A nanobody against the UPF0235 protein ENQ64_17640

The surface covered by this nanobody ran from a short strand of the target, across two helices, to the loop that follows the first of them. The target was the UPF0235 protein ENQ64_17640 from a Betaproteobacteria bacterium. All structures were predicted, and every binding outcome was computed from their interfaces rather than measured. Residues are numbered sequentially along each chain, not by an antibody scheme.

Target sequence: MTGEKTDSRTRAAADLPAWVSAVAAGTELALHIQPGARRSAVLGVHAGRLKVAIQSPPVEGRANGALVEFLAAALKVPRRQIALVAGERSRDKRVELRGVDPDTVARVLAPPDGTE

Starting nanobody: QVKLQESGGGLVQPGGSLRLSCASSVPISIFTAMGWYRQAPGKQRELVAGILSGGSTNYADSVKGRFTISRDDAKNTVFLQMNSLTTEDTAVYYCNADKLLGIGLIDYWGQGTQVTVSS

Structure prediction before any mutation:
């Protein structure tokens, strides 16, 4: 087996963090949500999910809208291109970002302390 | 202090063009995202176009093919080229810039520039 060397500047799906997947429509995110925060923020990675604090009342049903607003603002993506595709009533959510490049999403939402 | 200043708005006839500029008091390379929003009277503010630090762009469906967002890092400026304008494009246009930090998403807004499309 010859070693295949890939240029470090070439971004392929295999180089994406576990919490980012390429899908036909664009990008899918695996998230763990902490609702009821004073400010929405990216906290880190745990168990293959991006941990995101969401500024919302600590009441069920309020975090999903705030999450969509946070992603739309952070990525400058129209809200209709953001769909919650799993975990509507769970802190573990999957979100689809239509028409958004996975490498770009991984870079913009990268946790501040060097976790992928 | 981060300051964003819009310019280039005004009165234009349907079918005409305008170019909006957003000058930043700091290097725009520090922002994770910048964009243009607009608000027409009686309506909610909406994203028109966004540009990310890597150069990727997004547009509202209502402006795709007519508007182009671009950035010039050397001039600390983001632009919105607006072609084939219609009366539906009449609004105040706001420049926005964001930084995503460990303490949260920090946003900055300009004061807005009026675009009026009228015969």
């Amino acid at each position: 087996m010859t070693g295949e060397k890939t240029d470090s500047r070439t971004r392929a799906a295999a180089d994406l963090p576990a919490w980012v997947s390429a899908v036909a429509a664009g990008t899918e995110l695996a998230l763990h949500i902490q609702p009821g925060a004073r400010r929405s923020a990216v906290l880190g990675v745990h168990a293959g999910r991006l941990k995101v604090a969401i500024q919302s009342p600590p009441v069920e049903g309020r975090a999903n809208g705030a999450l969509v607003e946070f992603l739309a603002a952070a990525l400058k993506v129209p809200r209709r291109q953001i769909a919650l595709v799993a975990g509507e009533r769970s802190r573990d959510k999957r979100v689809e970002l239509r028409g958004v490049d996975p490498d770009t999403v991984a870079r913009v939402l990268a946790p501040p302390d060097g976790t992928e | 202090q981060v300051k964003l200043q819009e310019s280039g708005g005004g009165l234009v006839q349907p079918g005409g063009s305008l170019r909006l500029s957003c000058a930043s008091s700091v290097p725009i390379s520090i922002f994770t995202a910048m964009g243009w929003y607009r608000q027409a009277p009686g309506k909610q503010r909406e994203l028109v176009a966004g540009i990310l630090s890597g150069g990727s762009t997004n547009y509202a469906d209502s402006v795709k093919g007519r508007f182009t967002i671009s950035r010039d890092d050397a001039k600390n400026t983001v632009f919105l080229q607006m072609n084939s304008l219609t009366t539906e494009d009449t609004a105040v246009y706001y420049c926005n810039a964001d930084k995503l930090l460990g303490i949260g998403l920090i946003d900055y807004w300009g004061q807005g520039t009026q675009v009026t499309v009228s015969s």

In the starting model, the target's loop residue K76 was surrounded by binder side chains. It formed hydrogen bonds with Y37, N96 and, through its backbone, N58, made a salt bridge with D98, and lay against A33, L47 and L52. In the binder's CDR3, L100 rested on the target's F70 and L109, while L105 covered the target's A73 and A74 and made a backbone hydrogen bond with its S40.

Round 1 introduced D98N/G102R, and the predicted verdict for binding was improvement. In CDR3, N98 gave up the salt bridge with the target's K76 and hydrogen-bonded to the backbone of the target's A73, something an amide can do as a donor and a carboxylate cannot. G102 had only grazed the target, whereas the long R102 side chain lay against its P112 and E116. The binder's L52 lost its contact with K76. Either mutation could have supplied the gain, and both were carried forward.

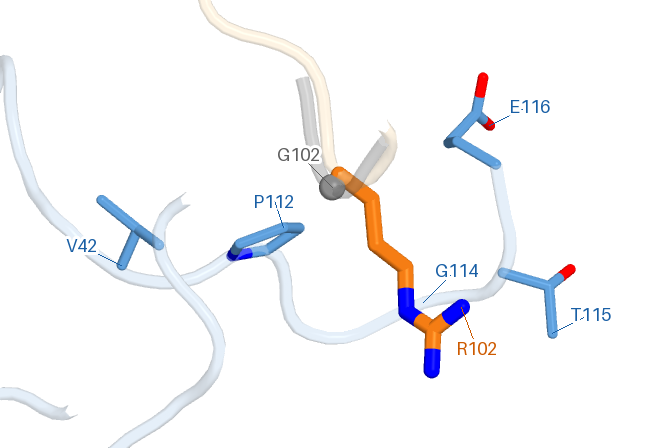
Close-up of G102R near the target's V42, P112 and E116, with the old side chain in gray, the new one in orange and target residues in blue. Here and below, any dashes link polar atoms that lie close in one sampled model; the discussion ignores those that don't recur across predictions.

In the round 2 model, N58R/G104P appeared to leave the binder much worse at binding. N58 in CDR2 had hydrogen-bonded to the backbone of the target's L75 and K76, and arginine kept only the bond to L75. P104 in CDR3 leaned on the target's R39, and the binder's S56 lost a hydrogen bond to the target's T104. A short amide may fit that stretch of backbone better, or proline may have constrained CDR3. Neither mutation was kept.

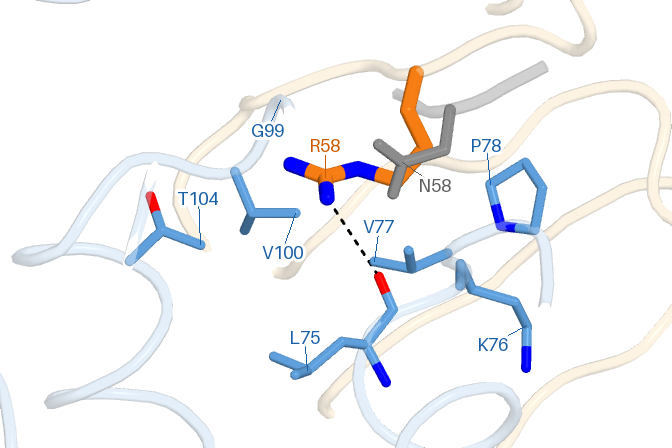
Close-up of N58R with the target's L75, K76, V77 and P78.

According to the structural model, R102H/L105N in round 3 sharply decreased binding. H102 stayed against the target's P112 and exchanged E116 for L43 and a hydrogen bond to the backbone of V42. N105 held the backbone bond to the target's S40 and still touched F70, but no longer covered A73 and A74. The binder's N98 also lost its bond to A73. A polar side chain was plausibly a poor cover for this nonpolar helix face, although the histidine may have contributed.

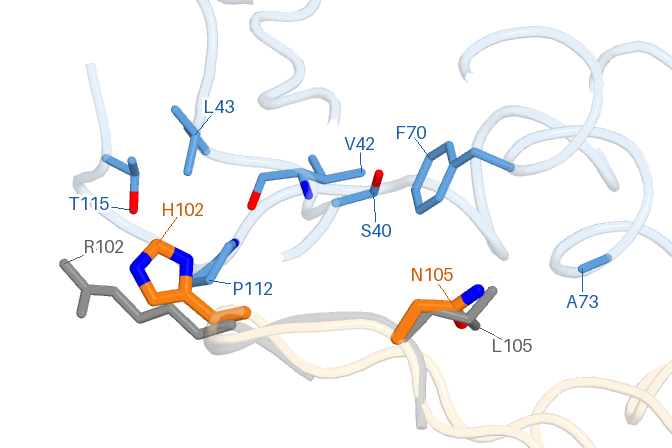
Close-up of R102H/L105N with the target's S40, V42, F70, A73 and P112.

Against the best design so far, the G35D/R102L variant of round 4 lost heavily on predicted affinity. The model could not place it reliably, so only the old contacts offered clues. G35 in CDR1 had sat at the edge of the target's K76, where aspartate may have lacked room despite its complementary charge. Leucine also replaced the arginine that had reached the target's P112 and E116.

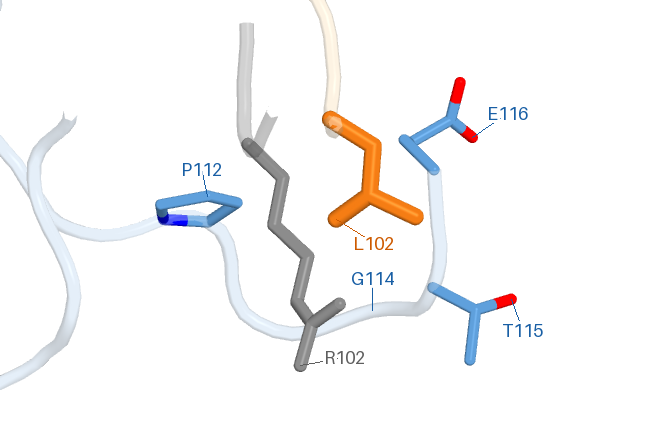
Close-up of R102L, laid onto the earlier design's pose, with the target's P112 and E116.

When round 5 brought in G50L/L105W, the computed verdict was severe impairment, and no dependable binding arrangement emerged. G50 in CDR2 was another glycine bordering the target's K76, and L105 had fitted against the target's F70, A73 and A74. Both replacements added bulk, so crowding at either site was a reasonable inference.

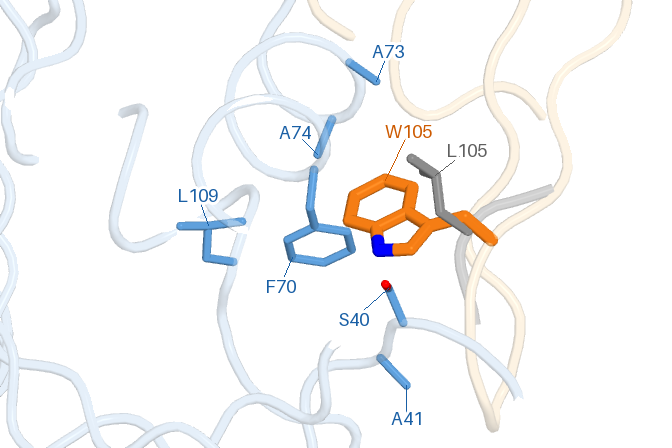
Close-up of L105W, laid onto the earlier design's pose, with the target's S40, F70, A73 and A74.

In round 6, I103N/I106T appeared to leave the modelled binder about as good at binding as before. Both CDR3 isoleucines had only brushed the target around R39. N103 gained a hydrogen bond to R39 through its own backbone, and T106 made no lasting contact. These peripheral positions seemed not to need hydrophobic side chains, but the design still carried only the round 1 mutations.

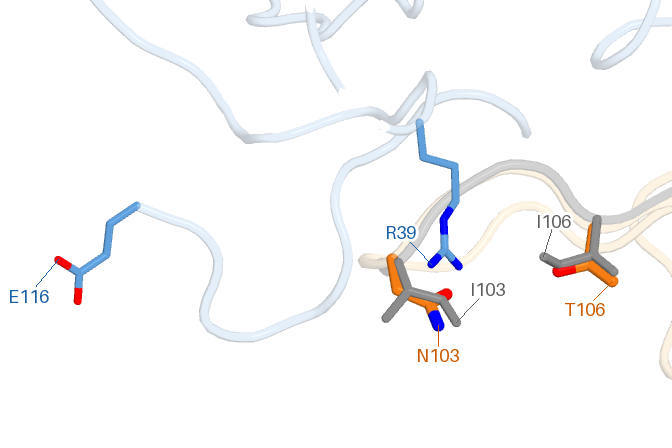
Close-up of I103N/I106T with the target's R39 and E116.

Round 7 tested A33F/L105F, which greatly decreased binding according to the structural model and left the binder's placement uncertain. A33 in CDR1 had offered just a methyl group to the target's K76, and a phenyl ring there may have obstructed the lysine. The other new ring replaced the leucine on the target's F70 helix, so the loss could not be assigned to one site.

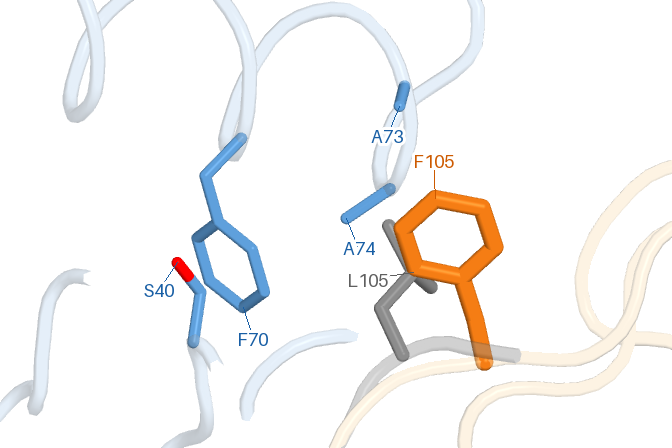
Close-up of L105F with the target's S40, F70, A73 and A74.

In round 8, the K99Q/D107E variant beat the best design so far on predicted affinity. Neither lysine nor glutamine at CDR3 position 99 held a contact with the target. D107 had none either, and the longer E107 just reached the target's A73 and K76. Meanwhile the binder's S53 and S56 lost hydrogen bonds to the target's R107 and T104, and L105 drew away from A73. The contacts did not explain the gain, though removing a positive charge near a lysine-bearing surface may have helped. Both mutations were carried forward.

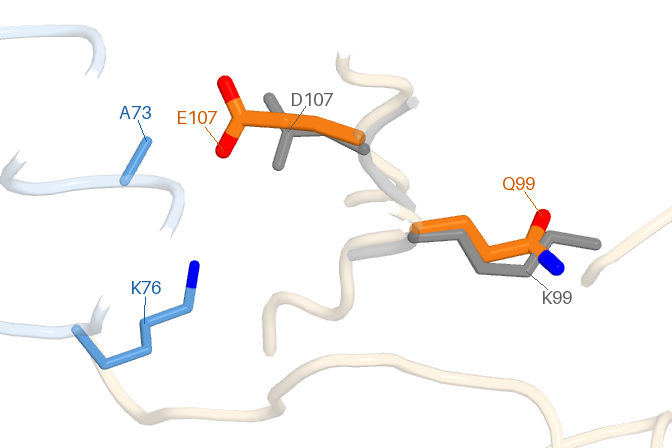
Close-up of K99Q/D107E with the target's A73 and K76.

With M34D/G50Q introduced in round 9, the predicted verdict was a large impairment, with no trustworthy pose. The binder's M34 and G50 had both lightly touched the target's K76. Position 34 usually points into a nanobody's core, where aspartate would be costly, and glutamine again filled the space that glycine had left at position 50.

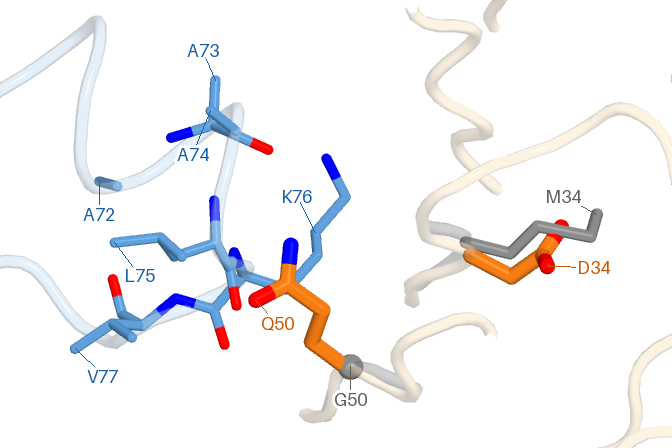
Close-up of M34D/G50Q, laid onto the earlier design's pose, with the target's L75, K76 and V77.

In the model for round 10, S56R/E107S appeared to make the binder far worse at binding. S56 in CDR2 had skimmed the target's T104, and arginine formed a salt bridge with the target's D101. S107 lost the glutamate's light touch on the target's A73 and K76, while the binder's L52 and L100 gained contacts with K76 and V42. These additions made the loss hard to explain from contacts. Both mutations made the binder more positive, which may have been unfavorable beside the target's K76 and R107.

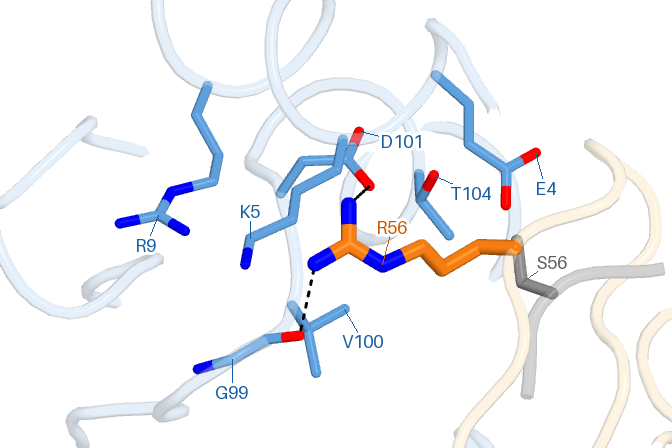
Close-up of S56R with the target's G99, V100, D101 and T104.

The structural model indicated that N98K/G104Y, in round 11, strongly decreased binding. The nanobody took a different pose, in which K98 formed salt bridges with the target's E28 and E96 and Y104 lay against its L84 and E88. The bond from position 98 to the target's A73 was gone. A lysine so near the target's K76, or a tyrosine where glycine had skirted the target's R39 strand, may have disfavored the original site.

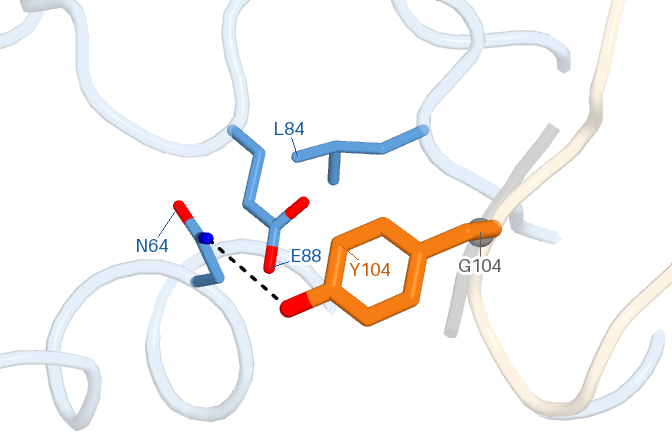
Close-up of G104Y, with the old binder laid onto the new pose, near the target's N64, L84 and E88.

Compared with the best design so far, round 12's G50Q/I103E variant fell far behind on predicted affinity and could not be docked with confidence. The binder's position 103, near the target's R39, had accepted asparagine in round 6. That pointed toward glutamine at position 50, beside the target's K76, as the likelier cause, although glutamate at 103 was never tested alone.

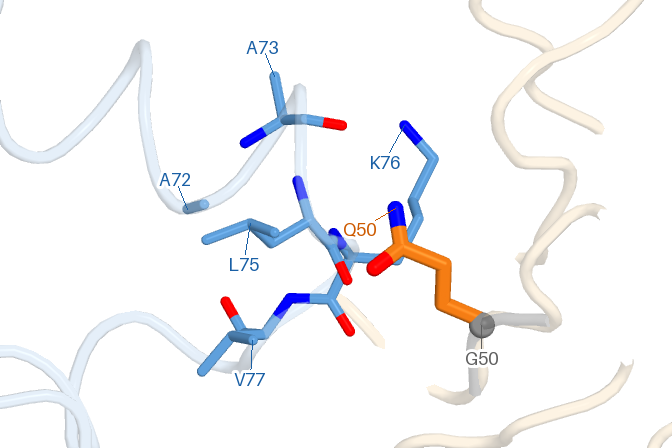
Close-up of G50Q, laid onto the earlier design's pose, with the target's A73, L75, K76 and V77.

Once G50E/N98H was introduced in round 13, the computed verdict was a major impairment, again without a reliable pose. Histidine replaced the amide that had bonded to the target's A73. Glutamate might have paired with the target's K76, yet nonpolar, polar and acidic replacements for the binder's G50 had now all accompanied the same result, suggesting a lack of space.

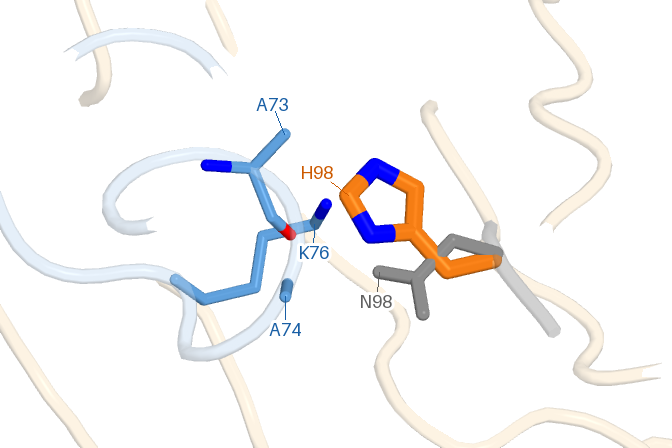
Close-up of N98H, laid onto the earlier design's pose, with the target's A73, A74 and K76.

In round 14, N96A/L100I appeared in the model to leave the binder much poorer at binding, with its position unresolved. Alanine could not supply the hydrogen bond that N96 had made to the target's K76. Isoleucine branches closer to the backbone than leucine and may have fitted less well against the target's F70 and L109. Either CDR3 change could have mattered.

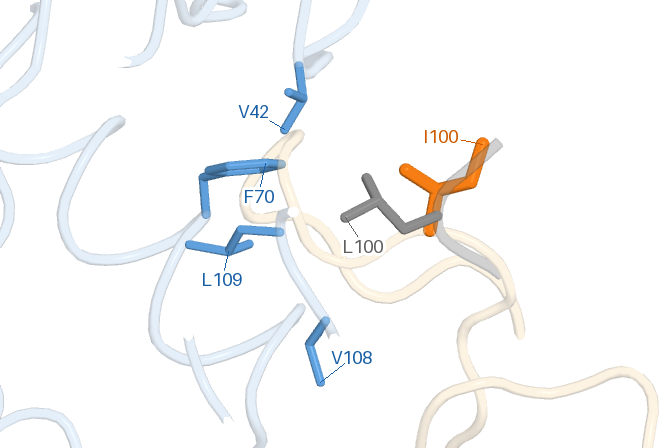
Close-up of L100I, laid onto the earlier design's pose, with the target's V42, F70, V108 and L109.

Round 15 made L100V/L105Y, and according to the structural model this decreased binding. The shorter V100 touched the target's V42 but no longer reached F70 or L109. Y105 kept the backbone bond to the target's S40 and spread over S40, F70, A73 and A74, while the binder's T32 gained a contact with the target's V108. An aromatic ring could therefore be accommodated at 105 in this setting, and the lost reach at 100 was the more apparent cost.

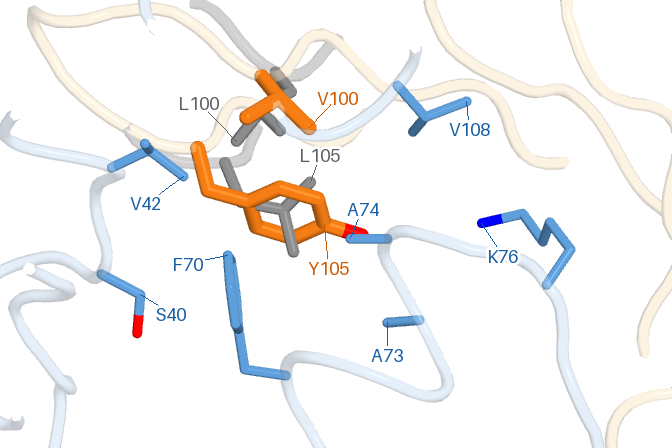
Close-up of L100V/L105Y with the target's S40, V42, F70, A73 and A74.

Set against the best design so far, the M34Y/E107V variant of round 16 lost by a wide margin on predicted affinity. Y34 grazed the target's K76 as methionine had, and V107 lost the glutamate's slight contact with the target's A73 and K76. The binder's L52 and L105 regained contacts with K76 and A73, so the interface offered little explanation. As in round 10, removing the acid at 107 accompanied a large loss, though tyrosine may also have strained the nanobody's core.

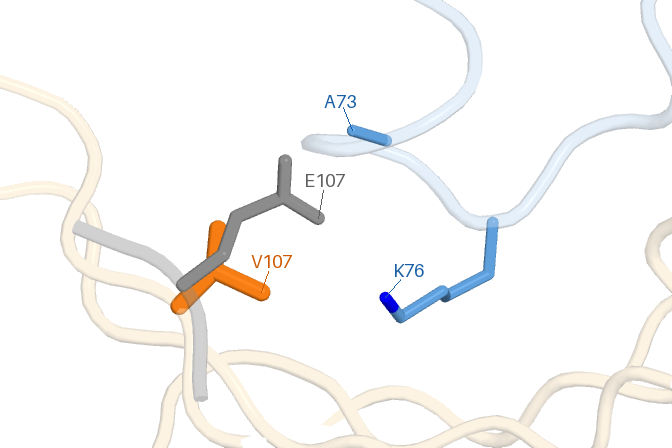
Close-up of E107V with the target's A73 and K76.

With S56D/Y59I introduced in round 17, the predicted verdict was essentially no change. D56 in CDR2 hydrogen-bonded to the target's T104 and formed a salt bridge with its R107, but also sat near the like charge of its D101. I59 lost the tyrosine's faint contact with the target's P78 and Q81. Gains and costs may have cancelled, and the pair was not kept.

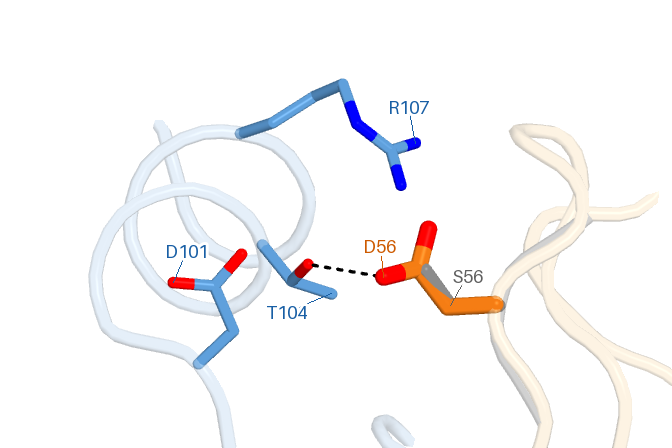
Close-up of S56D with the target's D101, T104 and R107.

In the round 18 model, A33Y/L105M appeared to leave the binder far worse at binding, and no credible pose was found. Methionine was a fairly conservative substitute for the leucine against the target's F70 and A74. Tyrosine, like phenylalanine in round 7, put a ring where alanine had met the target's K76. Crowding at 33 fitted both rounds, but each also changed position 105.

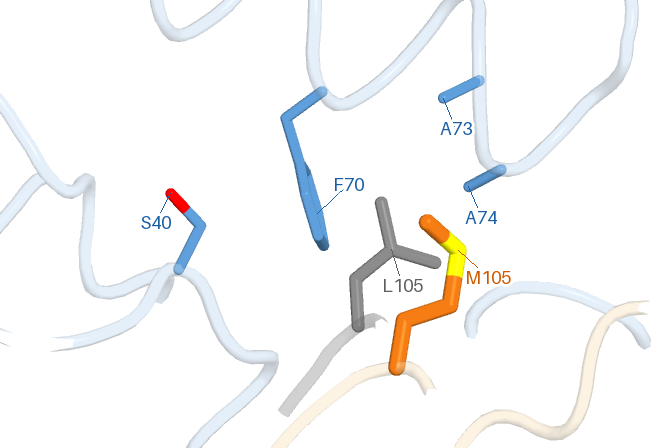
Close-up of L105M with the target's S40, F70, A73 and A74.

The best design overall was the one from round 8, carrying D98N/K99Q/G102R/D107E. It was predicted to bind far better than the starting nanobody, and its interface was modelled with confidence.

Final nanobody: QVKLQESGGGLVQPGGSLRLSCASSVPISIFTAMGWYRQAPGKQRELVAGILSGGSTNYADSVKGRFTISRDDAKNTVFLQMNSLTTEDTAVYYCNANQLLRIGLIEYWGQGTQVTVSS

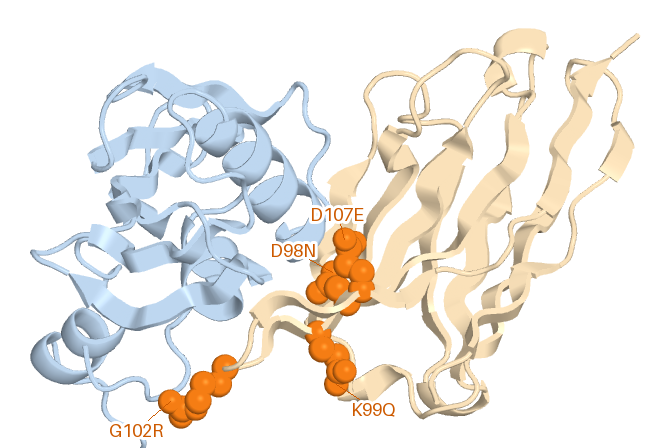
The whole final complex, with the target in pale blue, the binder in pale orange and the side chains that differ from the start as orange spheres.

The predictions favored a binder built around the target's K76, with hydrogen bonds from Y37, N58 and N96, nonpolar support from L47 and L52 along that loop, and small residues at A33, G35 and G50. In CDR3 they favored leucine at 100 against the target's F70 and L109, and leucine at 105 against F70 and A74, with its backbone bonded to S40. They also favored asparagine at 98 for the backbone of the target's A73, arginine at 102 against its P112, neutral glutamine at 99 and glutamate at 107. Binder positions 59, 103 and 106 looked more tolerant. Since mutations always came in pairs, these individual preferences remained inferences. The changes to avoid, on these predictions, were added bulk around the target's K76, new positive charge near it, and shorter or polar replacements for the CDR3 leucines.